# A minibinder for an ArsR/SmtB family transcription factor

The target was a metalloregulator of the ArsR/SmtB transcription factor family from Thermosulfurimonas.

Target sequence: MKRLTRRFKALGDGTRLSLLVLLSERPCCVCELAAALNLSQPTVTRHLQKLSDAGFVSAERHGFFQIYRLAPEDEEARRLLALTFEALKDDPAAEALREKLRRLEVGPPFLRKEVCGPCTGPEEKTLAEKEG

Starting design: QNFSPFSEKTIKKLMAALVLFFAAAKMGFPSDDETKKKVRKMASKLSDEELDKMMEVMEDDDDDGGEEIEKIGREMLKKALEAQ

The two are predicted to dock like this:
Amino acid sequence: MKRLTRRFKALGDGTRLSLLVLLSERPCCVCELAAALNLSQPTVTRHLQKLSDAGFVSAERHGFFQIYRLAPEDEEARRLLALTFEALKDDPAAEALREKLRRLEVGPPFLRKEVCGPCTGPEEKTLAEKEG
Amino acid sequence: QNFSPFSEKTIKKLMAALVLFFAAAKMGFPSDDETKKKVRKMASKLSDEELDKMMEVMEDDDDDGGEEIEKIGREMLKKALEAQ
């Protein structure tokens, strides 16, 4: 009961939903997630910690990188993720996030090599610039 | 400042669908694709007031919110079933 409520609260935030959509594509380091969302790394880490505490993601250190991945810890978490992704599968904002990650060229190449075919070299850093 | 590409309405409707789905499971409805479709349809028809009330409980610190969220899920599901 309390666990399920904490899981609902973890999923009820647009930034955390964005992180989950990105991680549904592949494991990512914090730098990739921050670049994809145009957020600071400390901000992304704070949200990832909330998702980890709710049992949706886990982190593993690989060299200098902190690599996050989907890691539902039980069947309830697994079902919540599945329902969330099904609800967002046709959402244009979710698809835009997936495309942005696929074109992103920051972070360790070994995370990108899991797709079939050779990795494209880094596209020039697109402007995540944006400023108001 | 909103750094999310998802609208608040999208988030609210997703949360309503999750709450309704788990309320349905507790009431003995099967967890199949037909139930998922019904629950998403029910969630899409909720009023802004109902969505906002649910979200207020979700934003409270987590100690006592679980019982209220389950109560809200049961009430929403019961109301939606009566409207069919």

The 84-residue binder laid its first helix along a largely hydrophobic, helical face of the target. Binder Leu18 sat among target Phe8, Leu11, Leu80 and Leu83, with binder Leu14, Met15, Val19, Phe21 and Phe22 extending the contact. From the loop before that helix, binder Phe6 reached a second patch that included target Leu17, Leu88 and Ala94. The binder's second helix met target Leu83 and Glu86, while its later helices and a loop lay near target Thr5, Phe8 and Lys9.

Every structure and binding effect described here was predicted by computation, not measured. Each trial mutated the template, meaning the best design so far, and was compared with it.

Trial 1. L18W/V19Y came out behind in the prediction and was dropped. In helix 1, binder Trp18 kept the leucine's partners, reached target Gly12 and Leu17, and hydrogen-bonded to target Thr84, while Tyr19 stayed on target Phe8. However, binder Met15 lost target Leu11, and binder Ile69 lost target Phe8. The two larger rings may have crowded their neighbours.

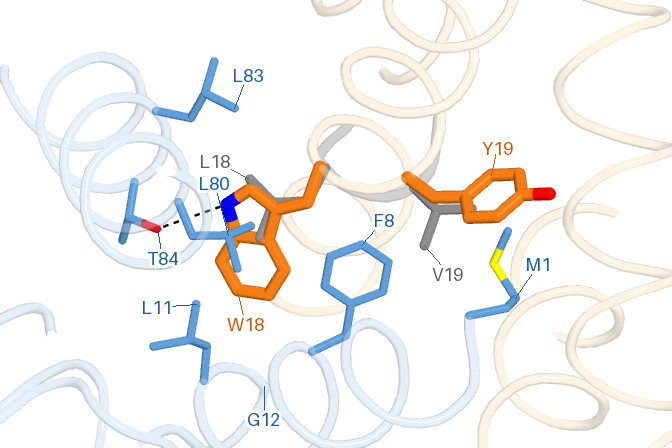
L18W/V19Y near target Phe8, Leu11 and Thr84, with old side chains in gray, new ones in orange and target residues in blue. Only one of the repeated predictions is pictured each time, with dashes for its possible hydrogen bonds; the description keeps to bonds found in a majority of the models.

Trial 2. With T10K/A25V, the modelled interaction got stronger, and this design became the template. Binder Thr10 in helix 1 had only grazed target Leu88 and Asp91, whereas the longer, positively charged lysine formed a salt bridge with that aspartate. Binder Val25 brushed target Arg79, where alanine had made no lasting contact. The charge pair is a plausible explanation, but neither mutation was tested alone.

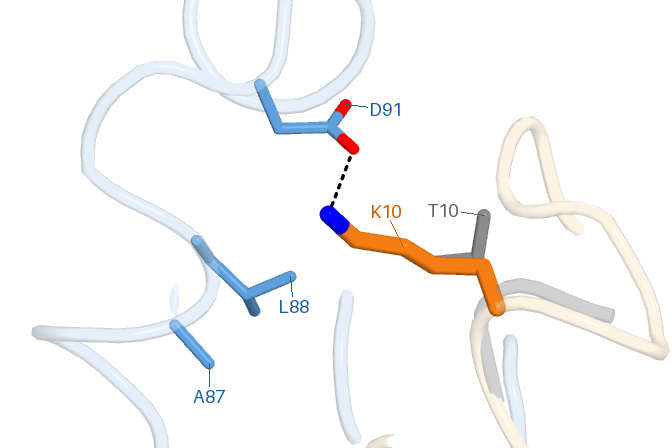
T10K beside target Ala87, Leu88 and Asp91.

Trial 3. K26Y/D61E was expected to hurt and was not kept. In helix 1, binder Tyr26 found a contact with target Leu4 that lysine had lacked. In the loop after helix 3, binder Asp61 had made a backbone hydrogen bond with target Lys9, which glutamate hardly reached. That loss may have outweighed the new packing.

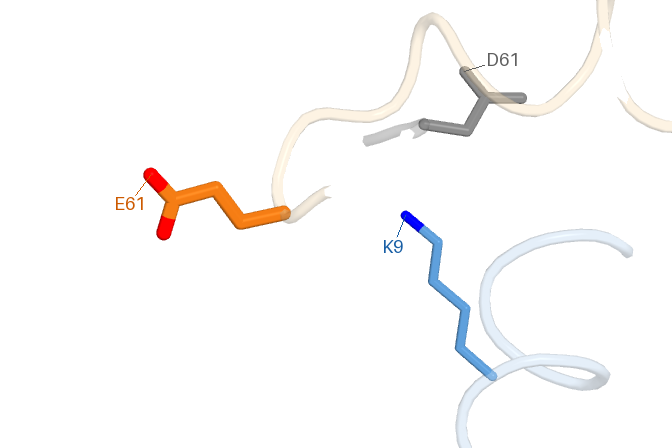
D61E near target Lys9, with the old binder laid onto the new pose.

Trial 4. S4N/V25Q weakened the modelled interaction, so the template stood. Binder Asn4, in the opening loop, rested on target Gly14 as serine had, and Gln25 in helix 1 skimmed target Arg79 as valine had. A backbone hydrogen bond with target Lys9 passed from binder Asp61 to binder Met58. These small shifts did not explain the result.

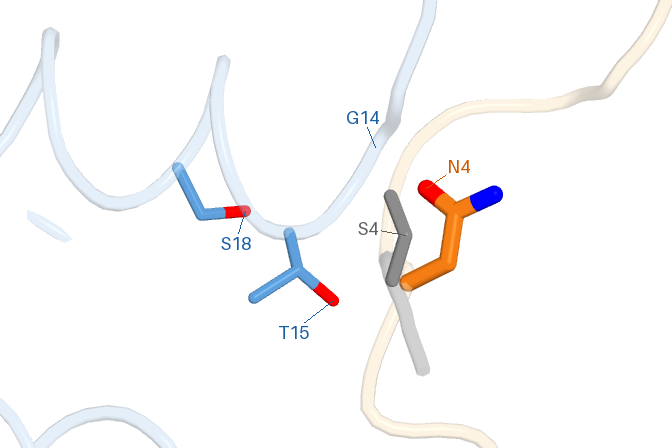
S4N beside target Gly14, Thr15 and Ser18.

Trial 5. F6Y fell behind in the prediction and was discarded. The binder's loop residue still lay against target Leu17, Ser18, Leu88, Asp91 and Ala93, but it gave up target Ala94 and Leu97 and picked up Gly14. Tyrosine differs from phenylalanine only by a hydroxyl, so this largely nonpolar patch probably had little room for an extra polar group.

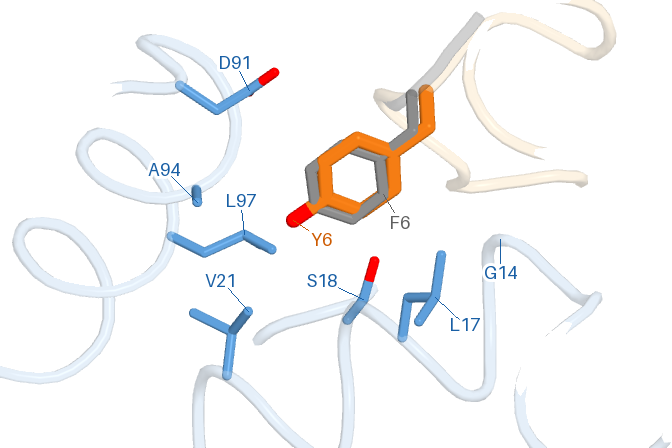
F6Y among target Leu17, Ser18, Ala94 and Leu97.

Trial 6. V19Y/R40K made the modelled interaction much weaker and was rejected. Binder Arg40 in helix 2 had lain against target Leu83, Glu86 and Ala87, forming a salt bridge with the glutamate; the shorter lysine only brushed the last two. Binder Tyr19 stayed on target Phe8, but its neighbour Leu18 lost target Leu11. Both designs containing Tyr19 had lost nearby packing, so the cost could not be assigned to the lysine alone.

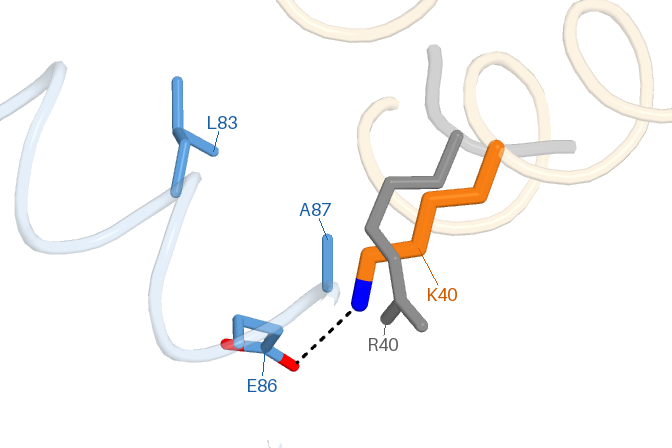
R40K beside target Leu83, Glu86 and Ala87.

Trial 7. K13Q came out ahead in the prediction and was carried forward. Neither lysine nor glutamine at this helix 1 position touched the target consistently. Elsewhere, binder Asp63 gained a hydrogen bond between its backbone and that of target Arg6, while binder Gly66 lost a backbone hydrogen bond with target Thr5. The contacts offered no clear reason for the gain, which may have been indirect.

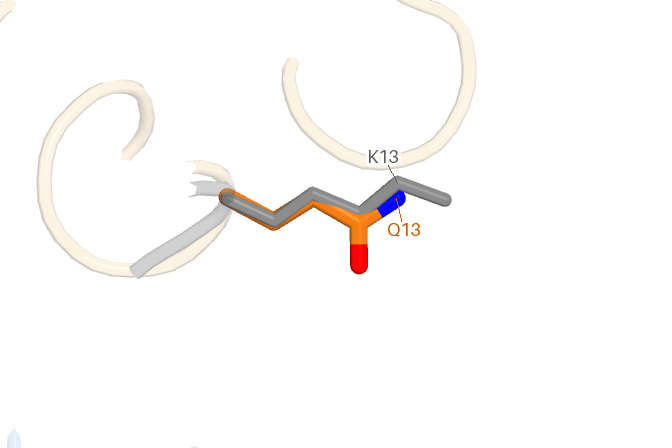
K13Q, with no target residue close enough to be drawn.

Trial 8. L18N/I69M was expected to hurt a great deal, and the template was unchanged. Binder Asn18 lost the leucine's contact with target Leu11, and binder Met15 lost the same partner. In helix 4, binder Met69 met target Phe8 as isoleucine had, while elsewhere binder Arg40 lost its salt bridge. Placing a polar amide among hydrophobic side chains is usually costly and was the likelier cause, though it was not isolated.

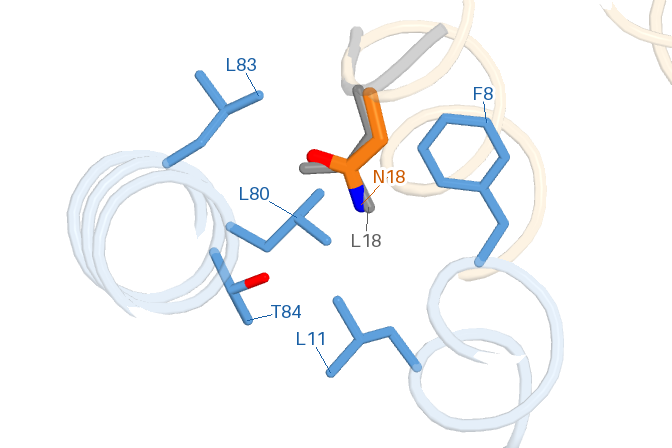
L18N among target Phe8, Leu11, Leu80 and Leu83.

Trial 9. With F3N/F22H, the modelled interaction got much stronger, and both mutations entered the template. Binder Phe3 in the opening loop had only skimmed target Thr15 and Leu39, and asparagine made no lasting contact. In helix 1, binder His22 kept target Leu4 and exchanged target Glu76 for Phe8. Binder Val25 settled on target Arg79 and binder Ile69 on target Thr5, although binder Arg40 lost its salt bridge and binder Ser31 and Asp63 lost hydrogen bonds. A smaller ring may have seated the helix better, or shedding an underused hydrophobic group may have helped.

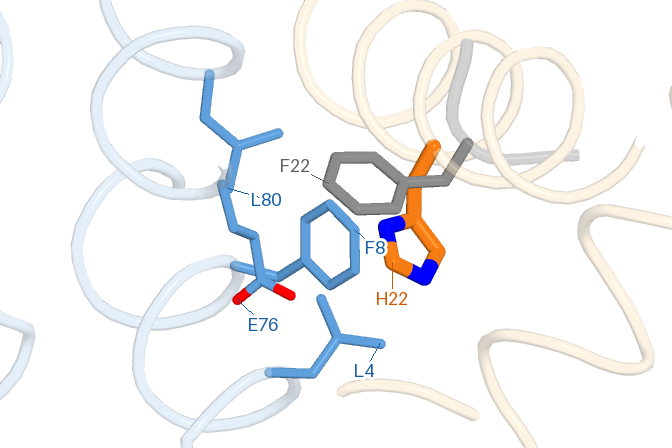
F22H among target Leu4, Phe8, Glu76 and Leu80.

Trial 10. A17P/F21M came out far behind in the prediction and was set aside. Binder Pro17 lost the alanine's light touch on target Leu83, and binder Met21 kept that leucine but let go of target Arg79. Between them, binder Leu18 lost target Phe8. Proline cannot donate a backbone hydrogen bond, so it may have distorted helix 1 in the middle of the interface.

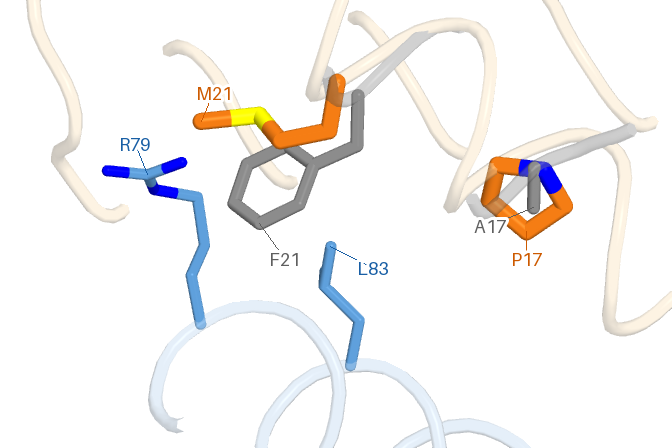
A17P/F21M near target Arg79 and Leu83.

Trial 11. F6M/A17P greatly weakened the modelled interaction and was not retained. Binder Met6 held target Leu17, Leu88 and Ala94 but lost the ring's contacts with target Gly14, Ser18, Asp91 and Ala93. Binder Pro17 again left target Leu83. A flexible chain probably covered the patch less well than a flat ring, although the proline shared with the previous trial could also have accounted for much of the loss.

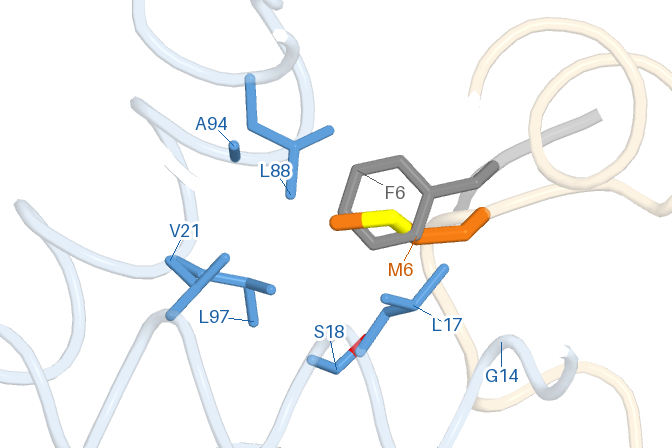
F6M among target Leu17, Ser18, Leu88 and Ala94.

Trial 12. The prediction put L18I/E59Y behind the template, which stayed in place. Binder Ile18 retained target Phe8, Leu11 and Leu83 but missed Leu80. In helix 3, binder Tyr59 only grazed target Lys9, like the glutamate before it. Isoleucine branches closer to the backbone than leucine, so shape may have mattered at position 18 as well as hydrophobicity, though the tyrosine's share was unknown.

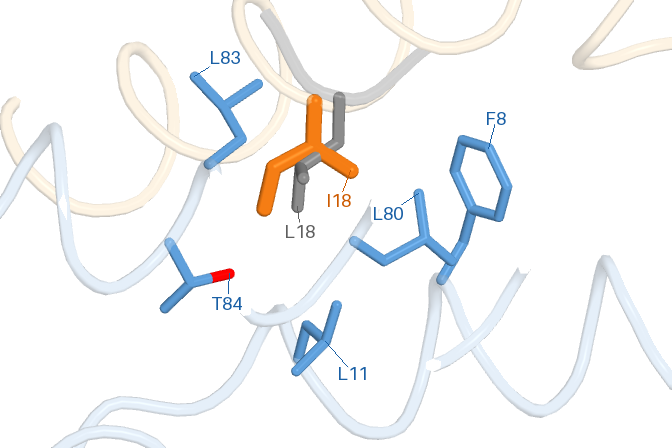
L18I among target Phe8, Leu11, Leu80 and Leu83.

Trial 13. R40E left the modelled interaction about the same and was not adopted. Binder Glu40 still rested on target Leu83 and Ala87, though it put a negative charge near target Glu86, and binder Val39 gained contact with target Leu83. Arginine made no salt bridge in this template, which may explain why reversing its charge was tolerated.

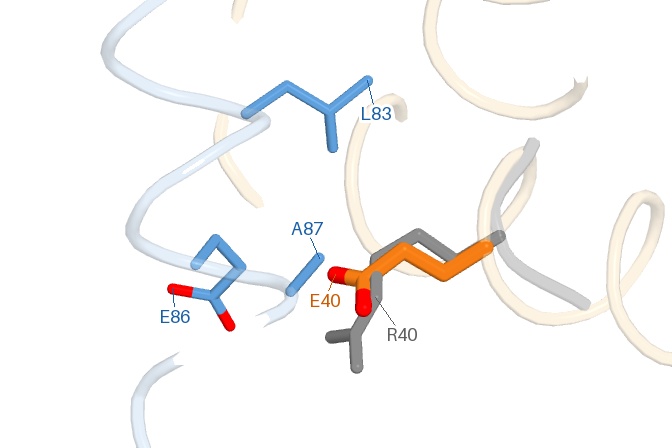
R40E beside target Leu83, Glu86 and Ala87.

Trial 14. L18A/D63E was expected to hurt and was dropped. Binder Ala18 reached only target Phe8, giving up Leu11, Leu80 and Leu83. In the loop, binder Glu63 traded a faint contact with target Thr5 for one with target Lys2. The small alanine probably left the hydrophobic site underfilled, although the loop mutation may have contributed.

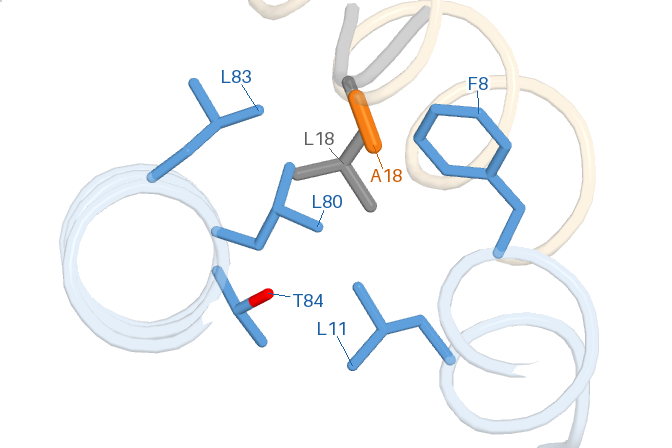
L18A among target Phe8, Leu11, Leu80 and Leu83.

Trial 15. F21L came out roughly level in the prediction, so the template kept phenylalanine. Binder Leu21 lay against target Arg79 and Leu83 just as the ring had. This helix 1 position apparently did not need an aromatic group, since a sizeable aliphatic side chain covered the same partners.

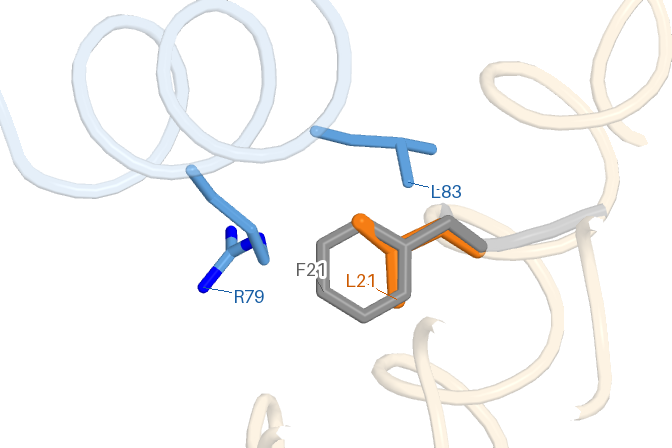
F21L beside target Arg79 and Leu83.

Trial 16. S31G was expected neither to help nor to hurt and was not carried forward. Binder Ser31, in the loop between the first two helices, had leaned on target Arg79, while glycine made no persistent contact. The serine's contact therefore seemed to contribute little.

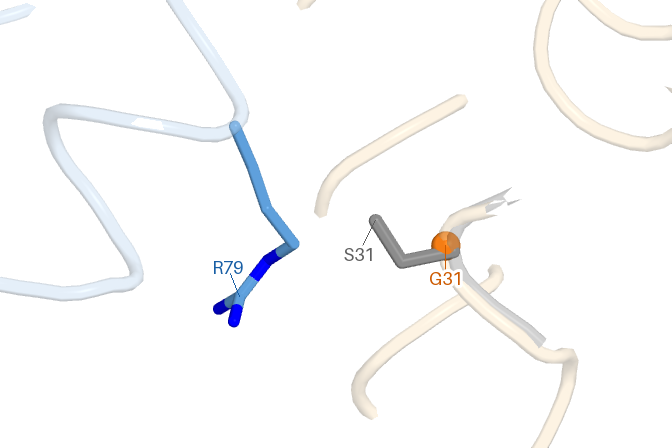
S31G near target Arg79.

Trial 17. With L14P/K36I, the modelled interaction got much weaker, and the pair was rejected. Binder Leu14 had bridged target Leu17 and Thr84, whereas proline met only target Ala87. In helix 2, binder Ile36 kept the lysine's contact with target Leu83 and added target Arg79. Proline was the more likely cause, since it removed a packing side chain and could have bent helix 1, but the mutations were not separated.

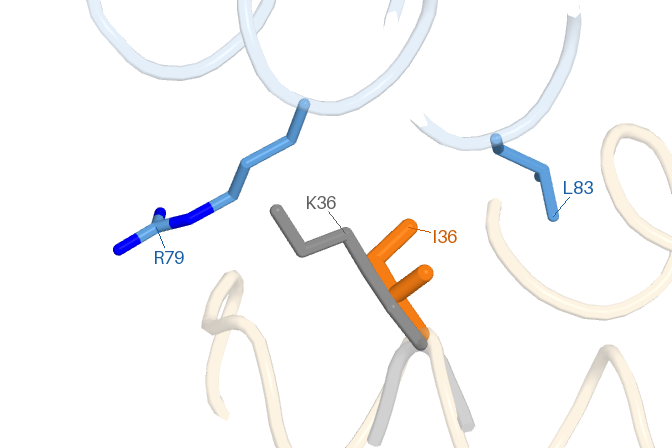
K36I near target Arg79 and Leu83, with the old binder laid onto the new pose.

Trial 18. E59Q/I69V came out behind in the prediction and was discarded. Binder Gln59 remained at the fringe of target Lys9, while the shorter Val69 kept target Phe8 but lost target Thr5. Binder Asp61 also left that threonine and exchanged its backbone hydrogen bond with target Lys9 for a salt bridge. Looser packing at this edge may have been responsible.

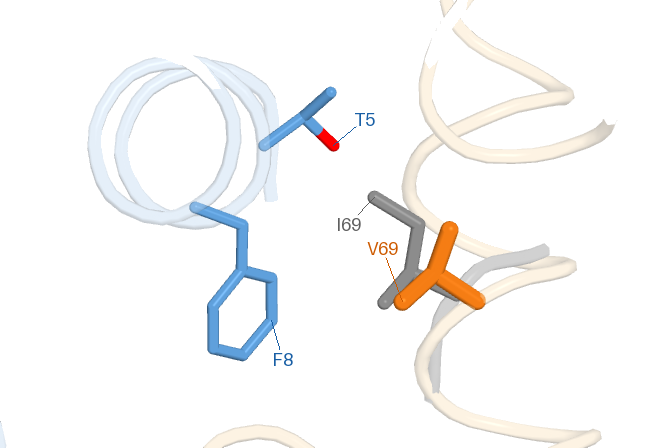
I69V beside target Thr5 and Phe8.

Trial 19. D61N made no appreciable difference to the modelled interaction, and the template stood. Binder Asn61 preserved the backbone hydrogen bond with target Lys9 but lost target Thr5, as did binder Ile69. Binder Met58 gained packing and a backbone hydrogen bond with target Lys9, perhaps compensating. The negative charge at this loop position appeared dispensable.

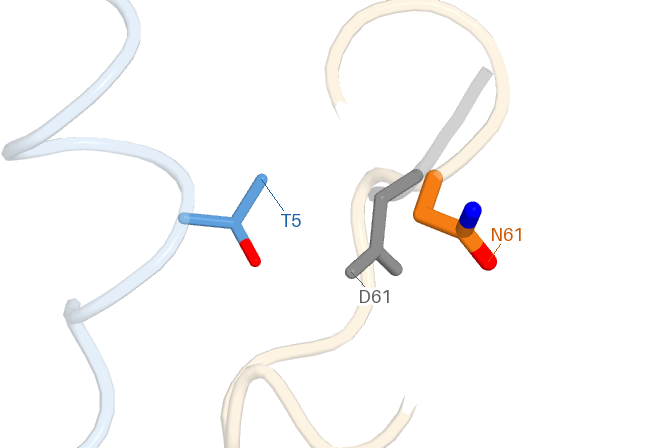
D61N near target Thr5.

The best design overall came from trial 9 and carried F3N/T10K/K13Q/F22H/A25V. It came out far ahead of the starting design in the prediction, and its interface was modelled with confidence.

Final design: QNNSPFSEKKIKQLMAALVLFHAAVKMGFPSDDETKKKVRKMASKLSDEELDKMMEVMEDDDDDGGEEIEKIGREMLKKALEAQ

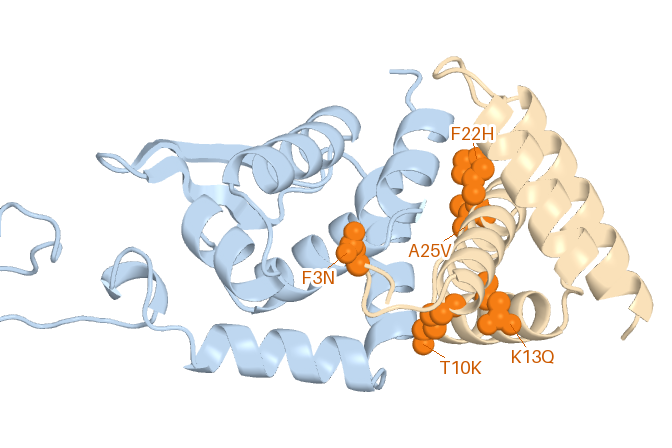
The whole final complex, with the target in pale blue, the binder in pale orange and side chains that differ from the start as orange spheres.

For this target, the predictions favored an unbroken first helix presenting binder Leu14, Met15, Leu18 and Val19 to the hydrophobic face around target Phe8, Leu11, Leu17, Leu80 and Leu83. Leucine appeared to suit binder position 18: larger, smaller, polar and differently branched replacements all fell behind, though each came with a second mutation. At binder position 6, phenylalanine was favored for the patch around target Leu17, Leu88 and Ala94, where even an added hydroxyl was expected to hurt.

Around that core, the favored binder had Lys10 opposite target Asp91, Val25 on target Arg79, His22 against target Leu4 and Phe8, and a polar Asn3, all of which arrived in pairs. It also kept Ile69 on target Thr5 and Phe8. Binder Gln13 was predicted to help by itself, without a lasting contact. Binder positions 21, 31, 40 and 61 were more forgiving, accepting leucine, glycine, glutamate and asparagine respectively. The paired trials suggested avoiding proline within helix 1, tyrosine at binder position 19 and a polar side chain in the hydrophobic centre.